Side-chain edits in a nanobody designed against a putative restriction endonuclease domain

The target was a putative restriction endonuclease domain-containing protein from Acidobacteriota.

Target sequence: MALPQQFLPTISAEQYLEIERFSETRHEFLDGVVYAMAGESPDHSTICYNLSGITHAQLSSKPCRGFSPNMKVRAGIGGLYAYPDLMIVCGEAQFHDEQGDVLLNPTVIFEVLSPSTEKYDRGEKFRRYRTEIESLQDYVLVSQDQLRVEHHHREADGAWSQSEAIGKDGVIVLNSIDCTVPLAEVYRNTEAAK

Starting nanobody, with both chains numbered sequentially as shown: QVQLVETGGGLVQPGGSLRLSCAASGFTFGNSLMGWARQVPGKGLEWVSYIFGDGLYFYQDSVKGRFTISRDNAKSTVYLQMNSLKPEDTAVYYCATARIDLDSGRYFESWGQGTQVTVSS

The two are predicted to dock like this:
Amino acid sequence: MALPQQFLPTISAEQYLEIERFSETRHEFLDGVVYAMAGESPDHSTICYNLSGITHAQLSSKPCRGFSPNMKVRAGIGGLYAYPDLMIVCGEAQFHDEQGDVLLNPTVIFEVLSPSTEKYDRGEKFRRYRTEIESLQDYVLVSQDQLRVEHHHREADGAWSQSEAIGKDGVIVLNSIDCTVPLAEVYRNTEAAK
Amino acid sequence: QVQLVETGGGLVQPGGSLRLSCAASGFTFGNSLMGWARQVPGKGLEWVSYIFGDGLYFYQDSVKGRFTISRDNAKSTVYLQMNSLKPEDTAVYYCATARIDLDSGRYFESWGQGTQVTVSS
């Protein structure tokens, strides 16, 4: 008997959130389908820590705050619910509901790339973020296996530009939040920096 | 090579219970998405329940509260405990493993041969 290959049913975003809020591990949601998140490597964890430190130090006098990877983001109602590695909001944070666990309006999103998600983070995930999150000004992709950071920036006319920084002397400038992100600091204490 | 073997089907009266088991081999079970689907006579194939490697699970509305999916990663086995069975539950029940591909949206990918459940007075 031949069984259809696209058989998994979709669930509503409300069902996802209800169940996800009680889960011991994190899952992302895309168009009704739930995806388990991979565990993180030591370098992934260290890079996330470094990014938080770099941005926190420079944002102390500004009306901006950072959110750790346990905060979800929503890109489109019923579309994408994900856990970025770091989000920065300038101004008042807006949330999906009173639970306060799904952010709507990040100014900057950082993602630390892994081999299993790299294509998705550069592709469909970024497409959802840039089309559905009006507040988003910068999307930053940080490599784990080399000193390389890709930077996507929303221009005044709404178009997105791309640049990159490579090596220990590389620097990313995030004008939207007035932060400078030196790669030497991003990769400090990582195997990739050796 | 993926192999899925279902057991535990049979004939039962309305209100009765059955426990289906699915022994799995040929892949990394502990982080796999596993599930149950059923082929209902006169209707198409429908999903029943699925469970992630970390234990998160979902049920079709018609079986919530009556069916319980579980897994034992040490034994590479997934279970479906079916209580308060109704004639509508009569079907061939298939164990499946799923691969969710963000590019193609594939769902259940590999299937067992199925086990018959008949609920009849």

Every structure and binding outcome here came from computation, and none was measured in an experiment.

In round 1, introducing Tyr50Trp into the binder's CDR2 was predicted to improve binding. Both the old and new rings packed against Pro9 in a target loop, and the larger indole may have covered the proline more fully. Farther away, binder Asp103 traded its salt bridge to target Lys119 for hydrogen bonds to the backbone of Lys119 and Tyr120, so the gain need not have been purely local. This design became the parent, the best so far and the basis for further edits.

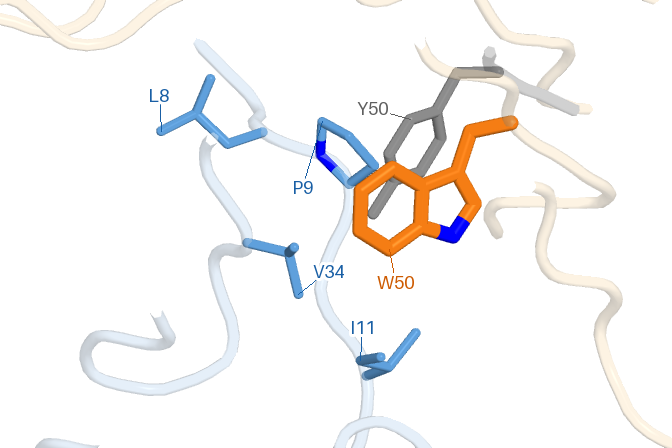
Tyr50Trp beside target Leu8, Pro9, Ile11 and Val34, with the old side chain gray, the new one orange and the target's residues blue. Throughout, dashed lines are the polar contacts of just the one model drawn; the discussion ignores those that don't recur across predictions.

In round 2, with Leu33Trp + Phe108Ser, the predicted association was disfavored relative to the parent. Leu33 in CDR1 had made no lasting contact, whereas Trp33 packed on target Pro9 and Val34 and hydrogen-bonded to the Val34 backbone. However, binder Trp47 lost Pro9 and Phe52 lost Val34, suggesting that the new ring displaced existing packing. Neither residue at CDR3 position 108 held a steady target contact, and its share of the loss was unclear. The parent was kept.

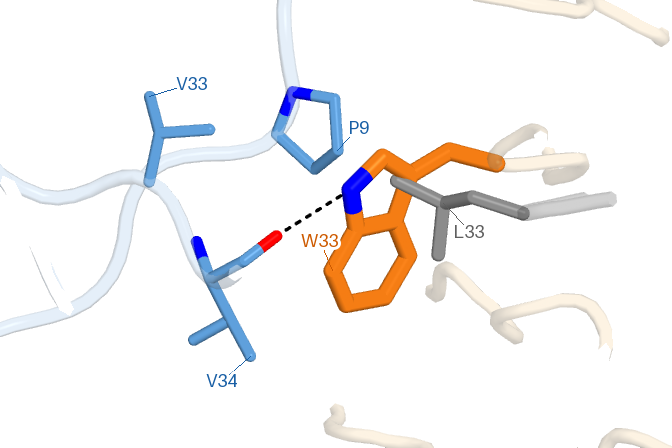
Leu33Trp with target Pro9, Val33 and Val34.

In round 3, the CDR3 pair Leu102Lys + Asp103Glu seemed to leave predicted affinity lower. Lys102 retained leucine's packing on target Tyr35 and Tyr120, lost Thr117 and added a salt bridge to Glu28. Glu103 lay against target Ser116 and Lys119 but lacked aspartate's hydrogen bonds to the backbone of Glu118, Lys119 and Tyr120. Its extra methylene may have pushed the carboxylate out of register, at a cost the salt bridge did not repay. Neither edit was carried forward.

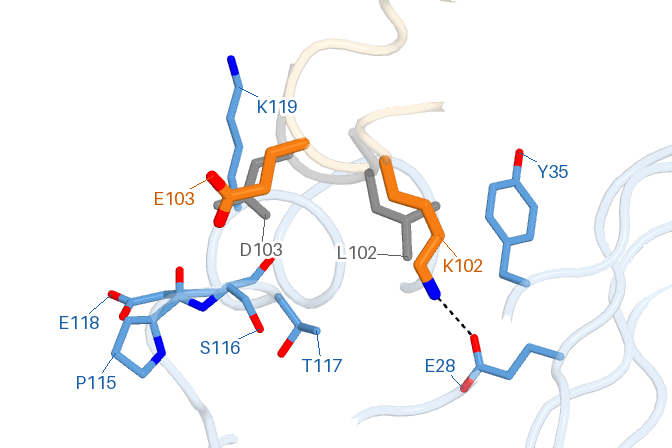
Leu102Lys + Asp103Glu with target Glu28, Tyr35 and the stretch from Pro115 to Lys119.

In round 4, as far as modelled binding went, Leu56Ile + Glu109Asp was about neutral. In CDR2, Ile56 kept leucine's packing on target Ile19 and His27 but not on Ser23. In CDR3, Asp109 kept the hydrogen bond to the target Phe7 backbone while giving up packing on Gln6 and Phe7. Both edits preserved the side chain's chemistry, and the lost contacts were apparently minor. The parent stayed.

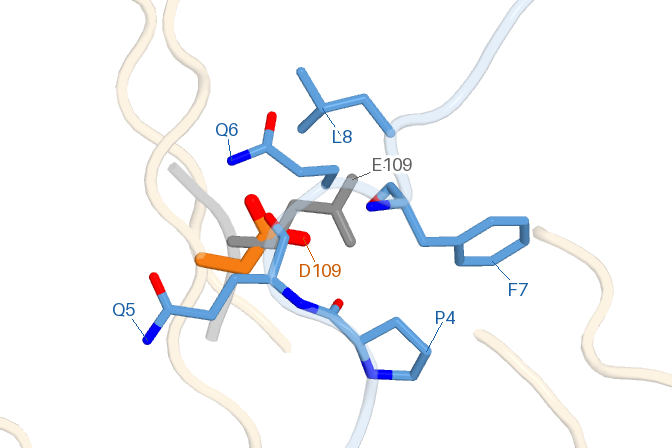
Glu109Asp beside the target stretch from Pro4 to Leu8.

In round 5, introducing Phe58Gln + Phe108Leu was predicted to weaken binding sharply. The variant had no reliable pose, so its contacts could not be read. In the parent, CDR2 Phe58 packed on target Ile11 and Ile19, while Phe108 had no steady partner. Putting a polar amide against those greasy side chains was a plausible cause, though the edits were not separated. Both were dropped.

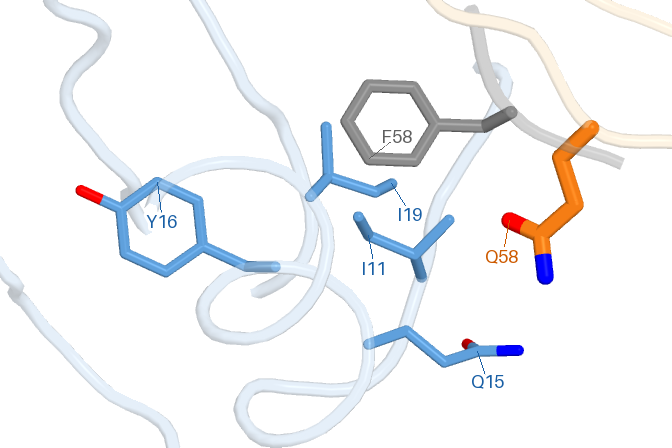
Phe58Gln with target Ile11, Gln15, Tyr16 and Ile19.

In round 6, for the binder carrying Leu56Glu alone, the computed association was strongly disfavored. Leu56 had packed on target Ile19, Ser23 and His27, and with glutamate the complex could not be modelled with confidence. A carboxylate is costly to take out of water unless it finds polar partners, and in this parent it may have found none to make up for the lost packing. The edit was not kept.

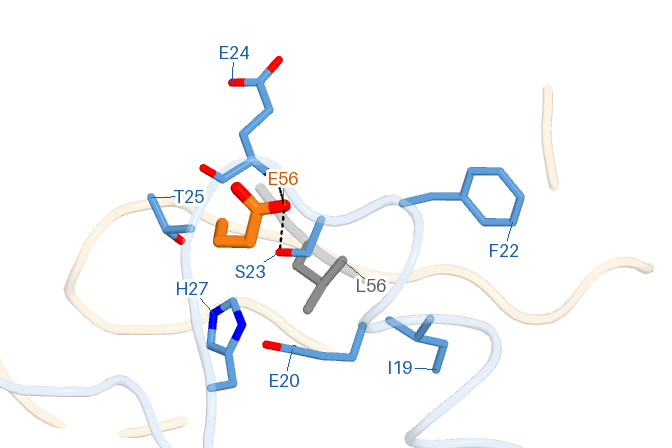
Leu56Glu with target Ile19, Glu20, Ser23, Glu24 and His27.

In round 7, Asp54Thr + Leu56Tyr appeared to leave predicted affinity much lower. Asp54 in CDR2 had hydrogen-bonded to target Thr25 and His27, next to the surface covered by Leu56. No dependable pose emerged for the variant. Threonine may have been a poor substitute for the carboxylate, or tyrosine too bulky for leucine's place, and the pair could not distinguish these explanations. The parent was unchanged.

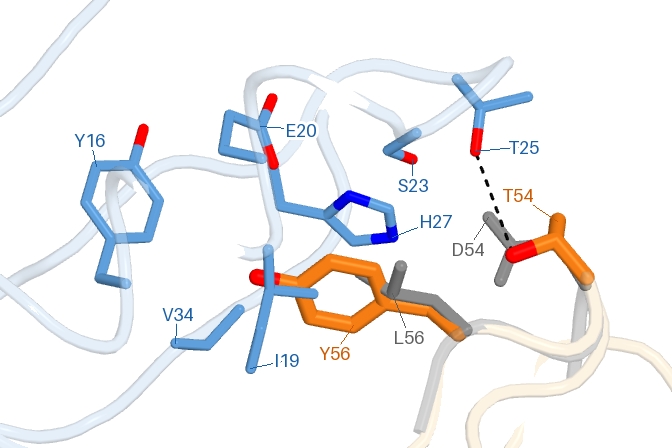
Asp54Thr + Leu56Tyr with target Ile19, Ser23, Thr25, His27 and Val34.

In round 8, Ala98Tyr + Glu109Asp was beneficial for predicted binding. Ala98 in CDR3 had only grazed target Leu8, whereas Tyr98 packed on Leu8 and Pro9, apparently filling space that a methyl group left empty. Asp109 gave up glutamate's packing and its hydrogen bond to the target Phe7 backbone, and only brushed Gln6. The contacts pointed toward the tyrosine as the source of the gain, but it was never tested alone. Both edits entered the parent.

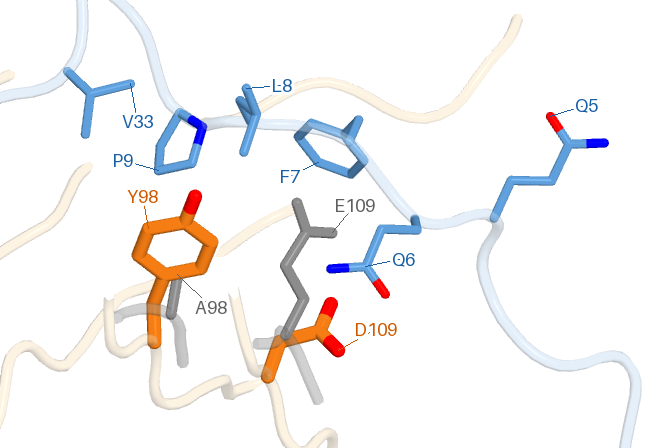
Ala98Tyr + Glu109Asp with target Gln6, Phe7, Leu8, Pro9 and Val33.

In round 9, introducing Leu56Glu + Tyr107Leu was expected to weaken binding greatly. In the parent, Leu56 rested on target Ile19 and His27, and CDR3 Tyr107 on Leu8 and Val33. The edits disturbed both patches at once, and no trustworthy pose resulted. The outcome echoed round 6, but without new contacts the role of each edit remained uncertain. The parent was retained.

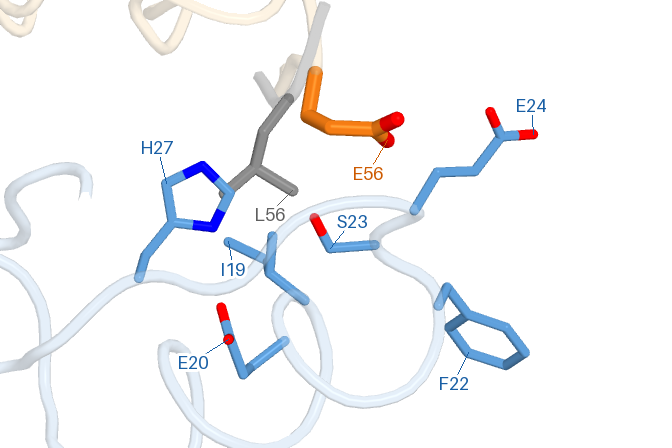
Leu56Glu with target Ile19, Glu20, Phe22, Ser23, Glu24 and His27.

In round 10, with Leu33Thr + Tyr57Ile, the predicted association was favored over the parent. The edited residues' contacts did not explain this: position 33 had no steady partner before or after, and CDR2 position 57 still only skimmed target Ile19. Elsewhere, binder Trp47 gained packing on Leu8 and a hydrogen bond to the Phe7 backbone, and Trp50 reached Thr10, while Ile100 and Tyr107 lost some packing. The β-branched side chains may have acted indirectly, by adjusting how their neighbors sat. Both were carried forward.

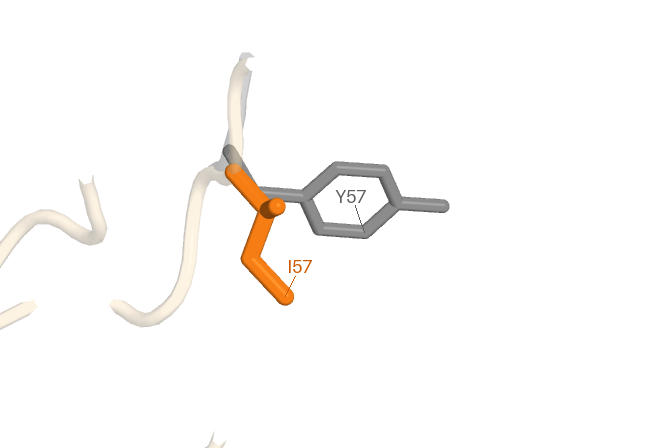
Tyr57Ile, with no target residue close enough to be drawn.

In round 11, the CDR3 pair Tyr98Leu + Ile100Lys seemed to leave computed affinity far lower. Tyr98 had packed on target Leu8 and Pro9, while Ile100 lay in light contact with Leu8, Val33 and Tyr35. The variant could not be placed reliably. Losing the ring and bringing a charge toward a largely hydrophobic surface could each have contributed. The parent stood.

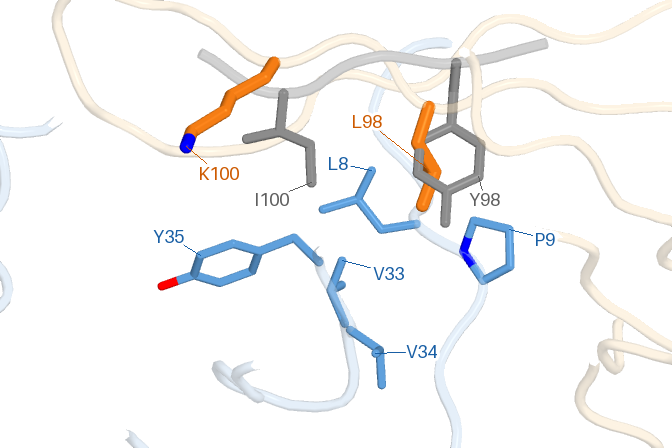
Tyr98Leu + Ile100Lys with target Leu8, Pro9, Val33, Val34 and Tyr35.

In round 12, Leu56Glu + Tyr107Leu, applied to the current parent, was beneficial for modelled binding, and the pose shifted. Where Leu56 had packed on target Ile19 and His27, Glu56 lay against Ser23, Glu24 and His27 and hydrogen-bonded to the Glu24 backbone. Leu107 packed on Leu8 and Val33, giving up tyrosine's contact with Gln6 and its hydrogen bond to the Phe7 backbone. Binder Trp47 moved from Phe7 and Leu8 to Ile11, Leu45 gained Pro9, and Trp50 gained Leu8.

The same pair had fared very poorly in round 9, when the parent lacked Thr33 and Ile57. Those residues may have opened the way to a pose in which the carboxylate found a backbone partner, a reminder that an edit's value depends on the sequence around it. The variant became the parent.

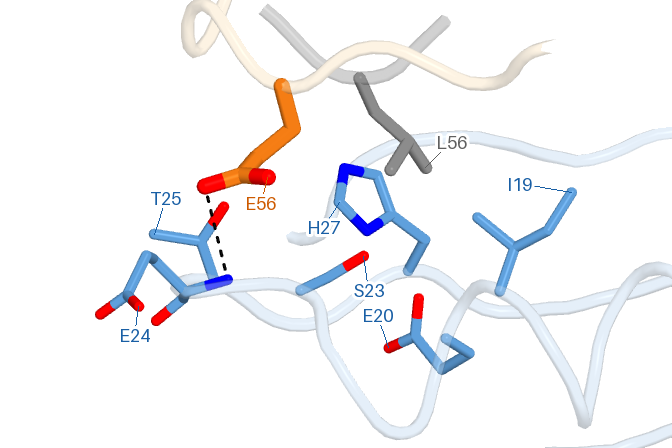
Leu56Glu with target Ile19, Ser23, Glu24, Thr25 and His27.

In round 13, introducing Asp54Ser was predicted to weaken binding substantially. Asp54 had hydrogen-bonded to target Thr25 and His27, whereas serine hardly reached either. This single edit isolated the position, and suggested that a short, neutral hydroxyl could not replace the carboxylate's reach and hydrogen bonding, consistent with the threonine in round 7. Asp54 was kept.

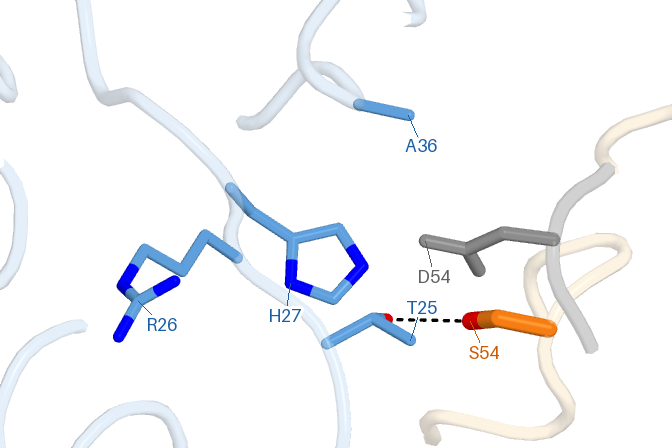
Asp54Ser with target Thr25, Arg26, His27 and Ala36.

In round 14, for the binder carrying Tyr98Ile + Leu102Asp, the predicted association was heavily disfavored. In the shifted pose, Tyr98 packed on target Leu8 and Val33 and hydrogen-bonded to the Val34 backbone, and Leu102 packed on Tyr35 and Tyr120. The variant gave no credible pose. Isoleucine had neither tyrosine's reach nor its hydroxyl, and aspartate offered little nonpolar surface to the target's rings, so either could have been responsible. Both were discarded.

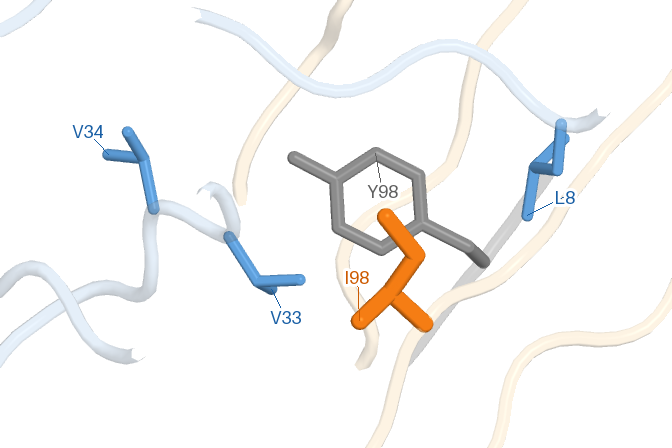
Tyr98Ile with target Leu8, Val33 and Val34.

In round 15, Phe52Leu in CDR2 appeared to leave modelled affinity much lower. Leu52 kept phenylalanine's contacts with target His27 and Val34 and even added Tyr35. Nearby, however, binder Glu56 lost its packing on Ser23 and Glu24 and its hydrogen bond to the Glu24 backbone, bonding to Ser23 instead. The flat ring may have both fitted the target's strands better and held CDR2 in position. Phe52 remained in the parent.

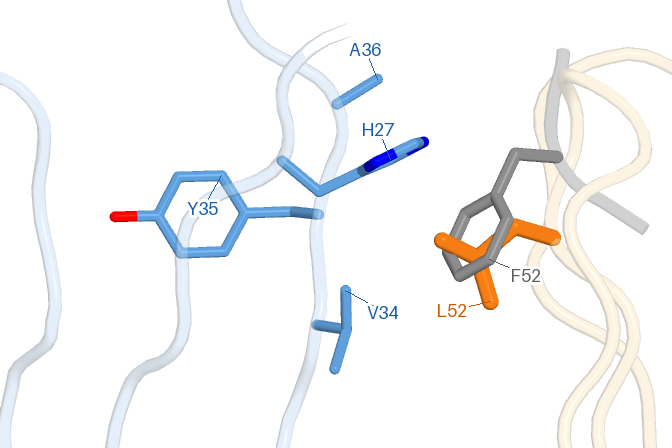
Phe52Leu with target His27, Val34, Tyr35 and Ala36.

In round 16, Tyr59Asn + Leu107Ile was roughly neutral for predicted binding. CDR2 position 59 only grazed target Ile19 with either side chain, and Ile107 packed on Leu8 and Val33 as leucine had. Binder Asp103 lost its packing on Thr117, with little apparent cost. An edit at the rim and a swap between hydrophobic isomers seemed to preserve what mattered. The parent was not replaced.

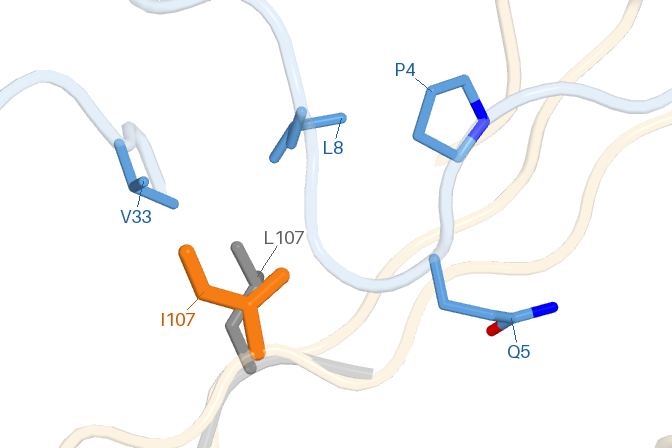
Leu107Ile with target Pro4, Gln5, Leu8 and Val33.

In round 17, introducing Glu56Leu + Arg106Pro was predicted to weaken binding severely, and the pose moved. Leu56 returned to target Ile19 and His27, giving up glutamate's contacts with Ser23 and Glu24, including the backbone hydrogen bond. Pro106 in CDR3 packed on Leu8, where arginine had held no steady contact, but binder Trp50 lost Leu8, Leu45 lost Pro9, and Phe58 lost Tyr16. Either the missing hydrogen bond or proline's constraint on the loop could have unsettled the arrangement. Neither edit was kept.

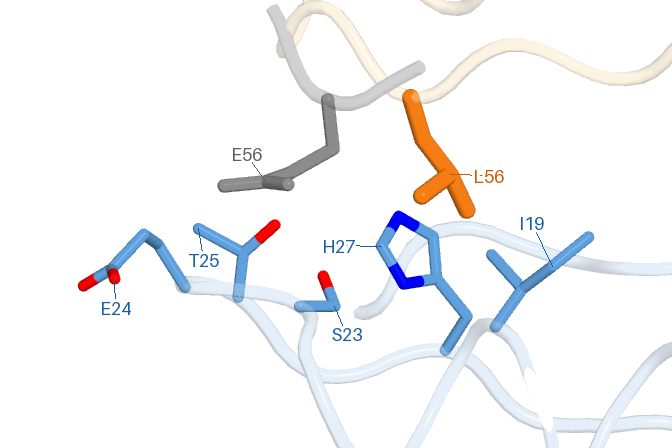
Glu56Leu with target Ile19, Ser23, Glu24, Thr25 and His27.

The best design overall came from round 12 and carried Leu33Thr + Tyr50Trp + Leu56Glu + Tyr57Ile + Ala98Tyr + Tyr107Leu + Glu109Asp. It was predicted to bind far better than the starting nanobody, with a confidently modelled interface.

Final sequence: QVQLVETGGGLVQPGGSLRLSCAASGFTFGNSTMGWARQVPGKGLEWVSWIFGDGEIFYQDSVKGRFTISRDNAKSTVYLQMNSLKPEDTAVYYCATYRIDLDSGRLFDSWGQGTQVTVSS

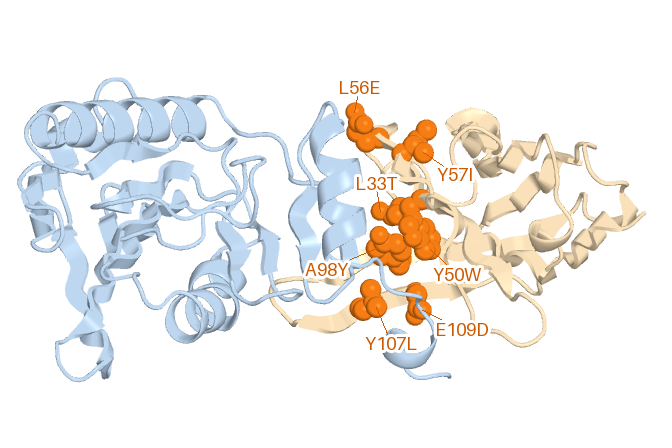
The whole final complex, with the target pale blue, the binder pale orange and the side chains that differ from the start as orange spheres.

Taken together, the predictions favored a binder that covered the target's hydrophobic surface and met its edges with well-placed carboxylates. Binder Leu45, Trp47, Trp50 and Trp111 enclosed the target stretch from Phe7 to Ile11, with tryptophan preferred to tyrosine at 50. Tyr98 and a leucine or isoleucine at 107 covered target Leu8 and Val33, and nonpolar Ile100 and Leu102 met Tyr35. Aromatic rings were favored at 52, against target His27 and Val34, and probably at 58, against Tyr16, Ile19 and Val34.

At the edges, the predictions favored binder Asp54 for target Thr25 and His27, and probably Asp103 for the backbone of Lys119 and Tyr120. Glu56 suited the target Glu24 backbone, but was favored only alongside Thr33, Ile57 and Leu107. They argued most clearly against serine at 54 and leucine at 52. From paired edits, and so less certainly, they also discouraged bulk at 33, glutamine at 58, aliphatic replacements for Tyr98, charges at 100 or 102, a longer acid at 103 and proline at 106.